# Residue swaps in a nanobody against a DUF1905 domain-containing protein

The target is a DUF1905 domain-containing protein from Cytophagaceae, and the sequence used may be one domain of it.

Target sequence: MITFETRIHTVPGPMQVVEIPADVAEAWLPVNGKRCLYKLFDGELYHGGFIHNGLGGYQLIIGKKARDAAGVSAGSAVTITLSPDTSRYGCDMPDELAEVLATDPKANDVFHALTPGRQRSLIYLVTAVKSTDKRIDRSLKIAEALHLGLTDPRKILPSNP

Starting nanobody, the first reference: QVKLQQSGGGLVQPGGSLRLSCAASESVSDDNYRGWYRQAPGNQRELVATISTDGITDYADSVKGRFTISRDNAKNTVYLQMNNLEPGDTAVYYCNLLIIIDGEPPFTYWGQGTQVTVSS

Here is the predicted structure of the unmutated complex.
């Protein structure tokens, strides 16, 4: 576990991020890779990942759930604690997609042969909607696409948001 | 805000070739997808080619074997090599960046568009 103090700032997207101190990144990455659990202050743990900042360093995206729970935004000073993420996907797998894959061995095999980042991209298509019916529909479309070897979100959901 | 700057395009005879380029001002996520769309007059914009961060490509059936998408991650630039061009390839070509982030709506960015005209 590593704790550091920092400040949230906005980058294009727009996204709210913190810079990862160079010494923290040098200690963290060889052991844990780019995925982590993070918390703000003594709050709840959230899934996260290091991204390049374009200047030879790394940033961590601070998600809306974490920001809302802690009452922070761009400009806020925060304390960040990093923990190893041992979860299978580096994010929460929705029940609807899990069930579709569990009942479709071919789609399941293709899904689990994808890189972790592509797995997360498909998971996020499902979690981007909230209703069970919409999540089931997206999960079935993902499974159909996997049968065809299609993993690009724009091919799976072409009438995108 | 991410900006996509396109270059290339122009007028070419049937059977000719063109290379399009699209530079992004920065990369913000490992979970991003780059691509090319095109729109001919009176038609809907259609997906032509896609490439993931790790280099996995996909193509519309109408361009398979003739077009090749590639990327240079160090320059945040994608390319579309278009060979054996046909009059039906005449369109405005747009590069595209799709960013998918947990807990956020997907972000879609477009280049300014580049005219490709294949004379008949």
């Amino acid at each position: 576990m590593i704790t550091f103090e920092t400040r949230i700032h906005t980058v294009p997207g727009p996204m709210q991020v913190v810079e990862i101190p160079a010494d923290v990144a040098e200690a963290w990455l060889p052991v844990n890779g780019k995925r982590c659990l993070y918390k703000l202050f003594d709050g709840e743990l959230y899934h996260g990942g290091f991204i390049h900042n374009g200047l030879g360093g790394y940033q961590l995206i601070i998600g809306k759930k974490a920001r809302d729970a802690a009452g922070v935004s761009a400009g806020s000073a925060v304390t960040i604690t990093l923990s190893p993420d041992t979860s299978r996907y580096g994010c929460d797998m929705p029940d609807e997609l899990a069930e579709v894959l569990a009942t479709d061995p071919k789609a399941n095999d293709v899904f689990h042969a994808l890189t972790p980042g592509r797995q997360r991209s498909l998971i996020y298509l499902v979690t981007a909607v909230k209703s069970t019916d919409k999540r089931i529909d997206r999960s079935l479309k993902i499974a159909e696409a996997l049968h065809l070897g299609l993993t690009d979100p724009r091919k799976i959901l072409p009438s995108n948001p | 805000q991410v900006k996509l700057q396109q270059s290339g395009g122009g007028l070419v005879q049937p059977g000719g070739s063109l290379r399009l380029s699209c530079a992004a001002s920065e990369s913000v996520s490992d979970d991003n997808y780059r691509g090319w769309y095109r729109q001919a007059p009176g038609n809907q914009r259609e997906l032509v080619a896609t490439i993931s961060t790790d280099g996995i490509t996909d193509y519309a059936d109408s361009v398979k074997g003739r077009f090749t998408i590639s990327r240079d991650n160090a320059k945040n630039t994608v390319y579309l090599q278009m060979n054996n061009l046909e009059p039906g390839d005449t369109a405005v070509y747009y590069c595209n960046l799709l960013i998918i982030i947990d807990g956020e709506p997907p972000f879609t960015y477009w280049g300014q568009g580049t005219q490709v005209t294949v004379s008949s």

Every structure and every binding effect described here is computed; none has been measured. Binder residues are numbered straight along the chain, not by an antibody scheme.

1. What happens when two hydrophobic residues change together, V28W in CDR1 and F107I in CDR3? The pair is predicted to be harmless, scoring level with the reference, which stays as it is. Val28 sits against the target's Met15, and Trp28 covers Met15 and also Ile51. Phe107 rests on the target's Gly13, while Ile107 only grazes Met15. Perhaps the wider contact at 28 offsets the thinner one at 107, but the paired design cannot separate them.

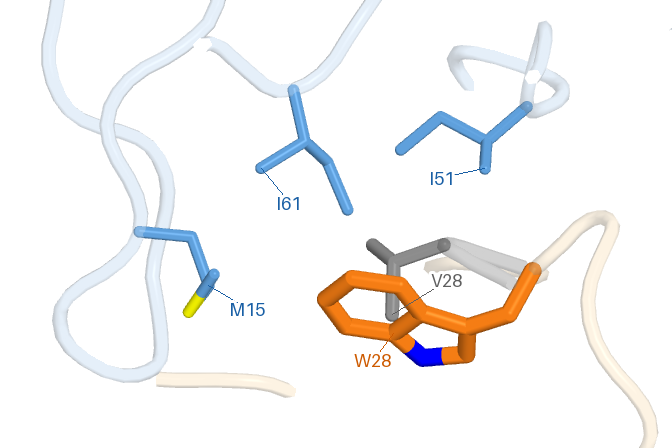
V28W with the target's Met15, Ile51 and Ile61, the old side chain in gray, the new one in orange and the target's residues in blue. Here and below, any dashes link polar atoms that lie close in one sampled model; the discussion ignores those that don't recur across predictions.

2. What does the CDR2 loop lose if D54G strips the side chain from Asp54? This swap is predicted to destabilize the complex, so it is not kept. In the reference, Asp54 makes only slight contact with the target's Thr115, and the model gives no dependable placement for the glycine version. So small a contact does not explain the loss; the extra backbone freedom of glycine may contribute.

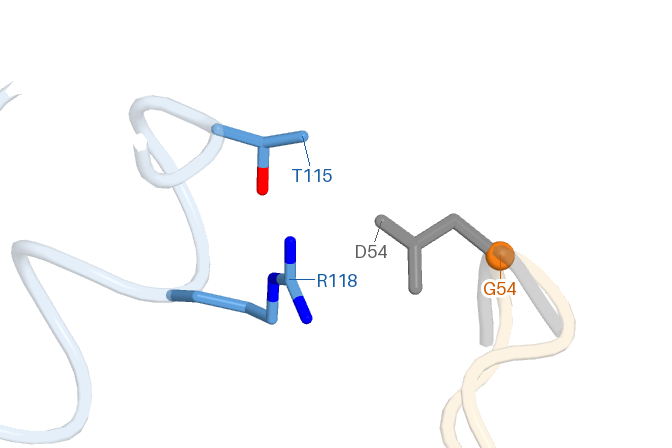
D54G with the target's Thr115 and Arg118, the variant laid onto the earlier design's pose.

3. Is there room for one more methyl group at the end of CDR1, where G35A turns glycine into alanine? The swap is predicted to be harmless, neither gain nor loss, and the reference does not change. Gly35 lightly touches the target's Arg154; Ala35 rests on it more fully, and the backbone of the binder's Tyr33 gains a hydrogen bond to the same arginine. These additions bring no computed benefit, and the contacts do not say why.

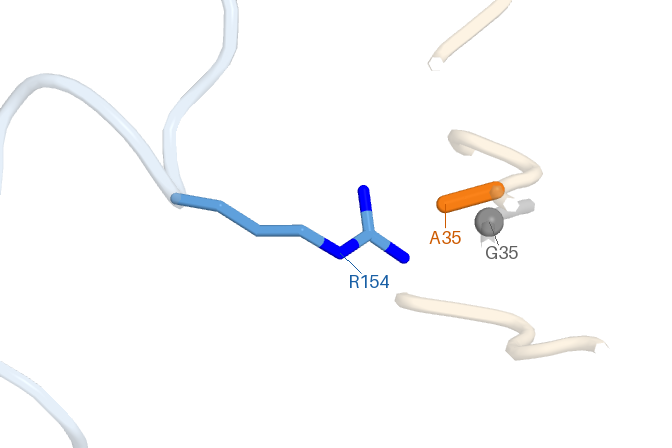
G35A beside the target's Arg154.

4. How does CDR1 fare when D30T and Y33R arrive together, one removing a negative charge and the other adding a positive one? The design scores below the reference and is set aside. Asp30 forms a salt bridge with the target's Lys34, and Tyr33 lies against Ser121, Asp152 and Pro153. Neither replacement is placed reliably. Threonine has no charge to offer Lys34, which probably hurts, though the share of each swap is unknown.

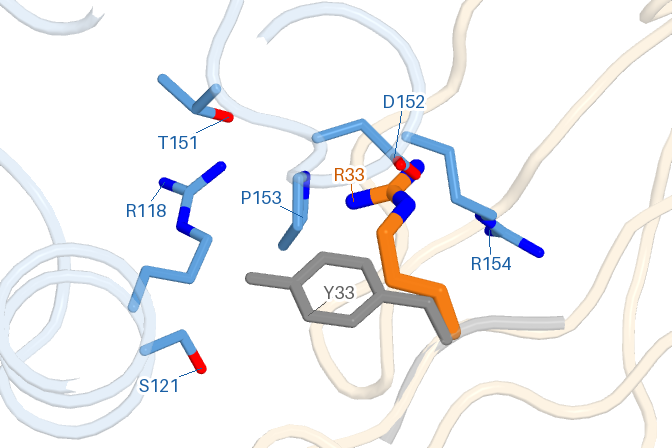
Y33R with the target's Arg118, Ser121, Thr151, Asp152, Pro153 and Arg154, the variant laid onto the earlier design's pose.

5. Can polar, uncharged side chains serve at both ends of this patch, with D30Q in CDR1 and F107N in CDR3? Together they are computed to be unfavorable, and the reference stands. The salt bridge from Asp30 to the target's Lys34 and the packing of Phe107 on Gly13 are the contacts at stake, and the model settles on no clear pose for the new pair. Glutamine is neutral, so losing the charge pairing is a plausible cause, but this design does not isolate it.

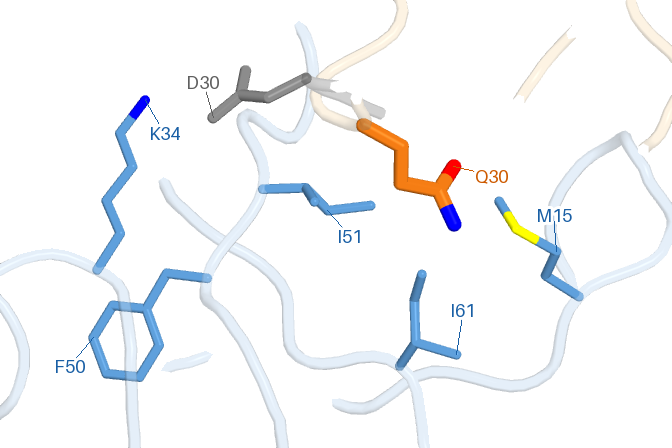
D30Q with the target's Met15, Lys34, Phe50, Ile51 and Ile61, the variant laid onto the earlier design's pose.

6. What if an acid is lengthened in CDR2 while a charge enters a greasy spot in CDR3, through D58E and I101R? A loss is predicted, and neither swap is carried forward. Asp58 pairs with the target's Lys155, and Ile101 nestles against Met15 and Ile61. The new arrangement is too uncertain to read contacts from. Glutamate keeps the negative charge, so the arginine facing two hydrophobic residues is the likelier problem, though that remains an inference.

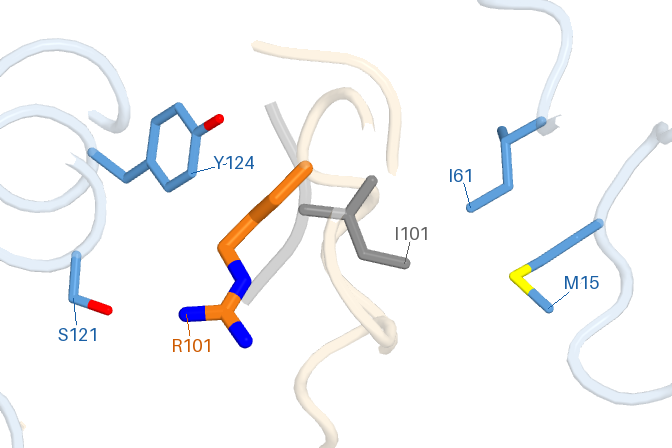
I101R with the target's Met15, Ile61, Ser121 and Tyr124.

7. How much does the size of that CDR3 side chain matter if I101V trims it by one carbon? The swap is predicted to be harmless, ranking about even with the reference, which is retained. Ile101 packs against the target's Met15 and Ile61; Val101 just brushes Ile61 and Tyr124, and the binder's Asp58 loses its packing on Lys155. Valine is still hydrophobic, which may be why the thinner contact costs so little.

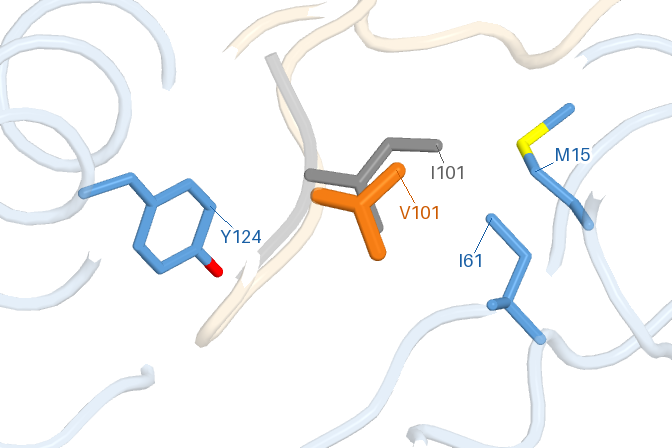
I101V with the target's Met15, Ile61 and Tyr124.

8. What follows from shortening an acid in CDR1 and placing a large aromatic ring in CDR3, with E26D and N96Y? The pair is predicted to be harmful, and the reference keeps its place. Glu26 packs on the target's Pro12, and Asn96 hydrogen-bonds to Arg154. The model is unsure where both new side chains go. Tyrosine is much bulkier than asparagine and may not fit, but the two effects cannot be told apart.

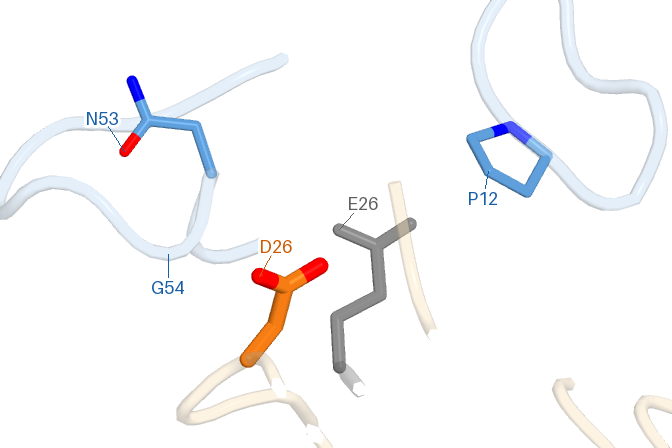
E26D with the target's Pro12, Asn53 and Gly54.

9. Could a larger side chain find something to hold in CDR2, where S52Y replaces a small serine? The swap is predicted to stabilize the complex, and it becomes part of the new reference. Ser52 has no lasting contact with the target. Tyr52 hydrogen-bonds to the backbone of Gly117 and packs on Gly117 and Arg118, while the binder's Asp54 now packs on Arg118 too. An aromatic ring with a hydroxyl can both pack and hydrogen-bond, which probably accounts for the gain.

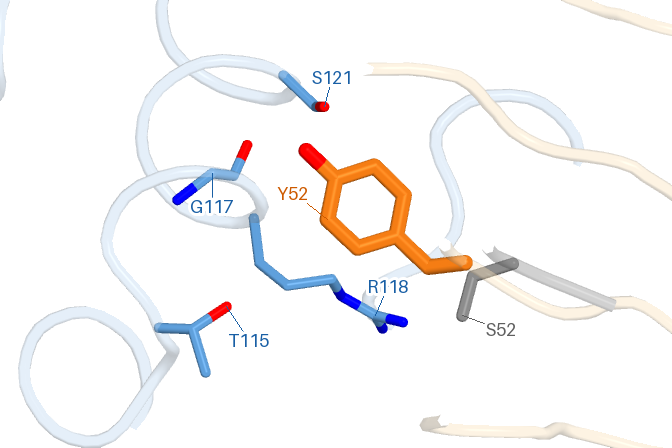
S52Y with the target's Thr115, Gly117, Arg118 and Ser121.

10. Would an aromatic ring also suit the later part of CDR2, where D58W replaces an acid? The complex is predicted to be strongly destabilized, and the swap is dropped. Asp58 packs on the target's Lys155 and forms a salt bridge with it; Trp58 has no trustworthy placement. Tryptophan carries no negative charge to pair with the lysine, a likely reason for so large a loss.

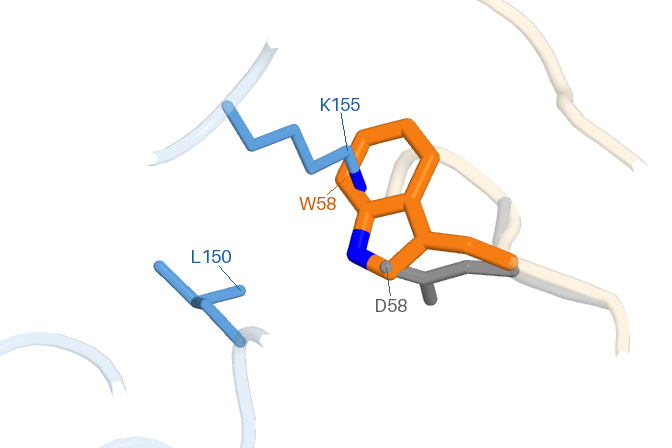
D58W with the target's Leu150 and Lys155, the variant laid onto the earlier design's pose.

11. What does a negative charge do at the start of CDR2, where T50E replaces a small polar residue? It is predicted to be harmful, and Thr50 stays. Thr50 hydrogen-bonds to the target's Asp152 and Arg154. Glu50 gains a salt bridge with Arg154 but brings its charge close to Asp152, and nearby packing by the binder's Leu47 and Asp54 disappears. Repulsion between the two acids probably outweighs the new salt bridge.

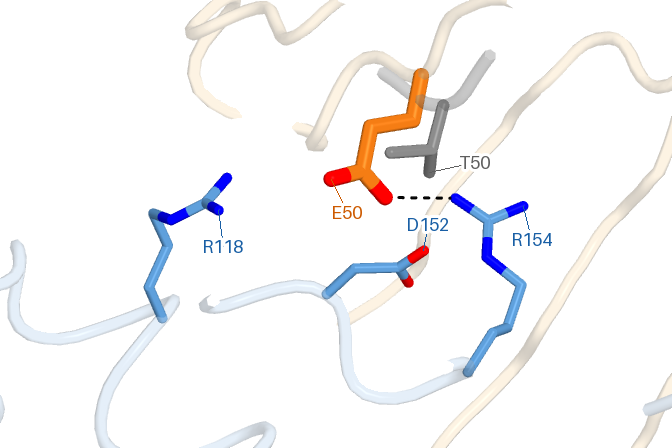
T50E with the target's Arg118, Asp152 and Arg154.

12. What comes of S27N in CDR1 together with I56W in CDR2, both of them enlargements? A large gain is predicted, and both swaps enter the reference. Ser27 packs on the target's His52, while Asn27 makes only marginal contact there. Ile56 packs on Arg118; Trp56 covers Arg118 and Asp152, though the binder's Asp54 gives up its packing on Thr115 and Arg118. The broad tryptophan surface is the more visible change, but neither swap was tried alone.

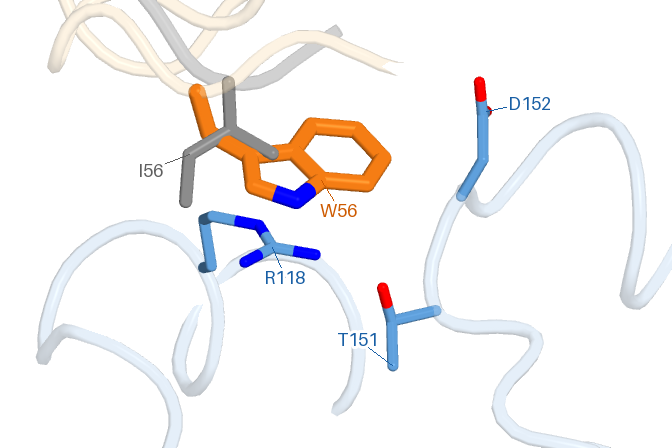
I56W with the target's Arg118, Thr151 and Asp152.

13. Is any side chain needed at position 107 in CDR3, which F107G empties? The swap is computed to be neutral, and Phe107 remains in the reference. Phe107 packs on the target's Gly13, and Gly107 keeps no stable contact. Elsewhere, the binder's Val2 settles on Pro12 and Asn27 on Asn53. These new contacts may make up for the missing ring.

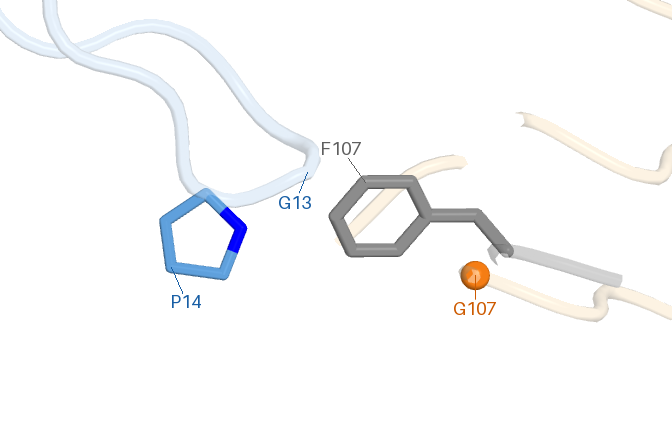
F107G with the target's Gly13 and Pro14.

14. Can a purely hydrophobic side chain stand in for a tyrosine in CDR1, as Y33I asks? The design scores far below the reference, and Tyr33 is kept. Tyr33 hydrogen-bonds to the target's Ser121 and packs on Ser121 and Pro153; Ile33 retains only Pro153. The binder's Tyr52 also leaves Gly117 for the backbone of Thr151. Isoleucine's side chain cannot hydrogen-bond, which probably explains part of the damage.

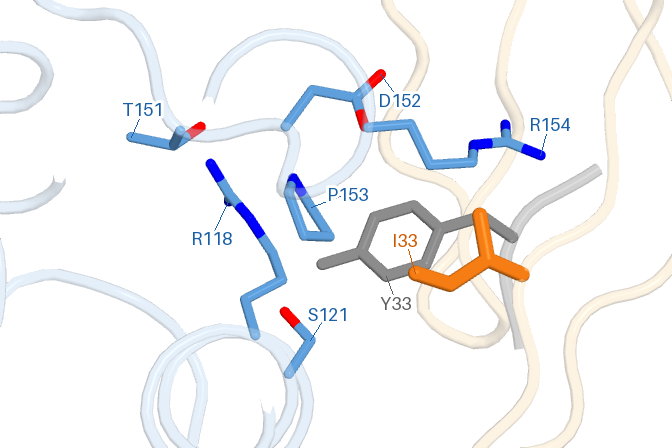
Y33I with the target's Arg118, Ser121, Thr151, Asp152, Pro153 and Arg154.

15. Does CDR3 accept an aromatic ring where P106Y removes a proline? A large loss is predicted, and the proline stays. Pro106 has only a faint contact with the target's Leu125, and the tyrosine version gets no reliable pose. The contacts lost are too few to account for the result; proline stiffens a backbone, so the loop may lose its shape.

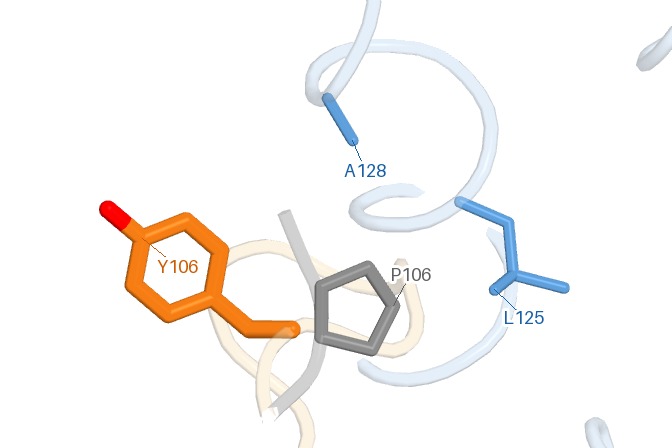
P106Y with the target's Leu125 and Ala128, the variant laid onto the earlier design's pose.

16. Does it matter how a side chain branches when its size stays the same, as in I100L in CDR3? This swap is computed to be favorable, and Leu100 joins the reference. Both side chains pack on the target's Ser121, Tyr124 and Pro153. What differs is nearby: the backbone of the binder's Gly103 gains a hydrogen bond to Thr127. Leucine's different shape may let the loop settle more closely.

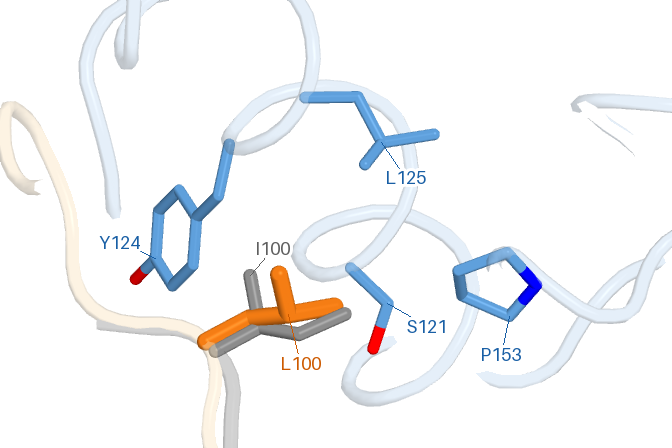
I100L with the target's Ser121, Tyr124, Leu125 and Pro153.

17. What if the tyrosine at position 52 in CDR2 gives way to a long, charged side chain, Y52R? The complex is predicted to be strongly destabilized, and Tyr52 stays. Tyr52 hydrogen-bonds to the backbone of the target's Gly117 and packs on Gly117 and Arg118, whereas Arg52 cannot be placed with confidence. Two positive charges near each other would repel, a likely reason for the loss.

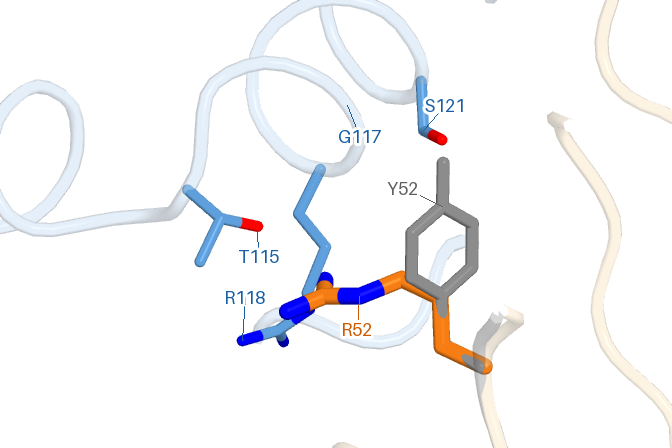
Y52R with the target's Thr115, Gly117, Arg118 and Ser121, the variant laid onto the earlier design's pose.

The overall best design carries S27N, S52Y, I56W and I100L, and is predicted to bind far better than the starting nanobody: QVKLQQSGGGLVQPGGSLRLSCAASENVSDDNYRGWYRQAPGNQRELVATIYTDGWTDYADSVKGRFTISRDNAKNTVYLQMNNLEPGDTAVYYCNLLILIDGEPPFTYWGQGTQVTVSS

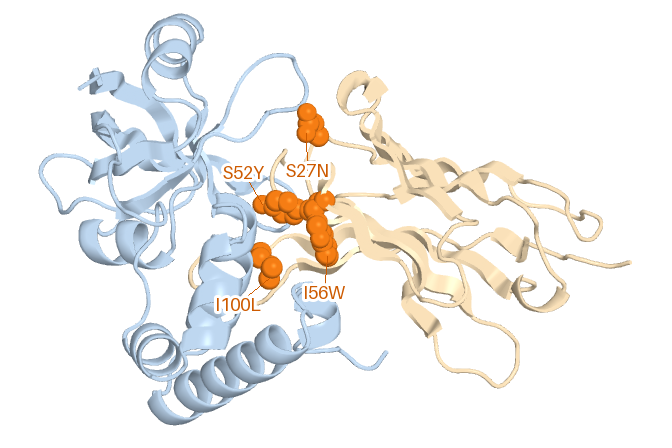
The whole final complex, with the target in pale blue, the binder in pale orange and the side chains that differ from the start as orange spheres.

What, then, does this target want from a binder? The predictions favor acids facing its lysines: Asp58 toward Lys155, where tryptophan does great harm, and Asp30 toward Lys34, where the neutral replacements did poorly but only alongside other swaps. Near the target's Asp152, they favor a small polar residue such as Thr50 over another acid.

Around Gly117, Arg118, Ser121 and Pro153, they favor side chains that pack broadly and can hydrogen-bond. Tyr33 and Tyr52 do both, and isoleucine at 33 or arginine at 52 is costly. Trp56 belongs to the same patch, though its benefit is not separated from that of Asn27.

In CDR3, the predictions favor hydrophobic residues: leucine at 100, and isoleucine or valine at 101, against Met15 and Ile61. Arginine at 101 is best avoided, with the caution that it was tried only beside D58E. Position 107 is forgiving, since even glycine is tolerated. Pro106 and Asp54 are better left alone, despite how little they touched the target when they were tested.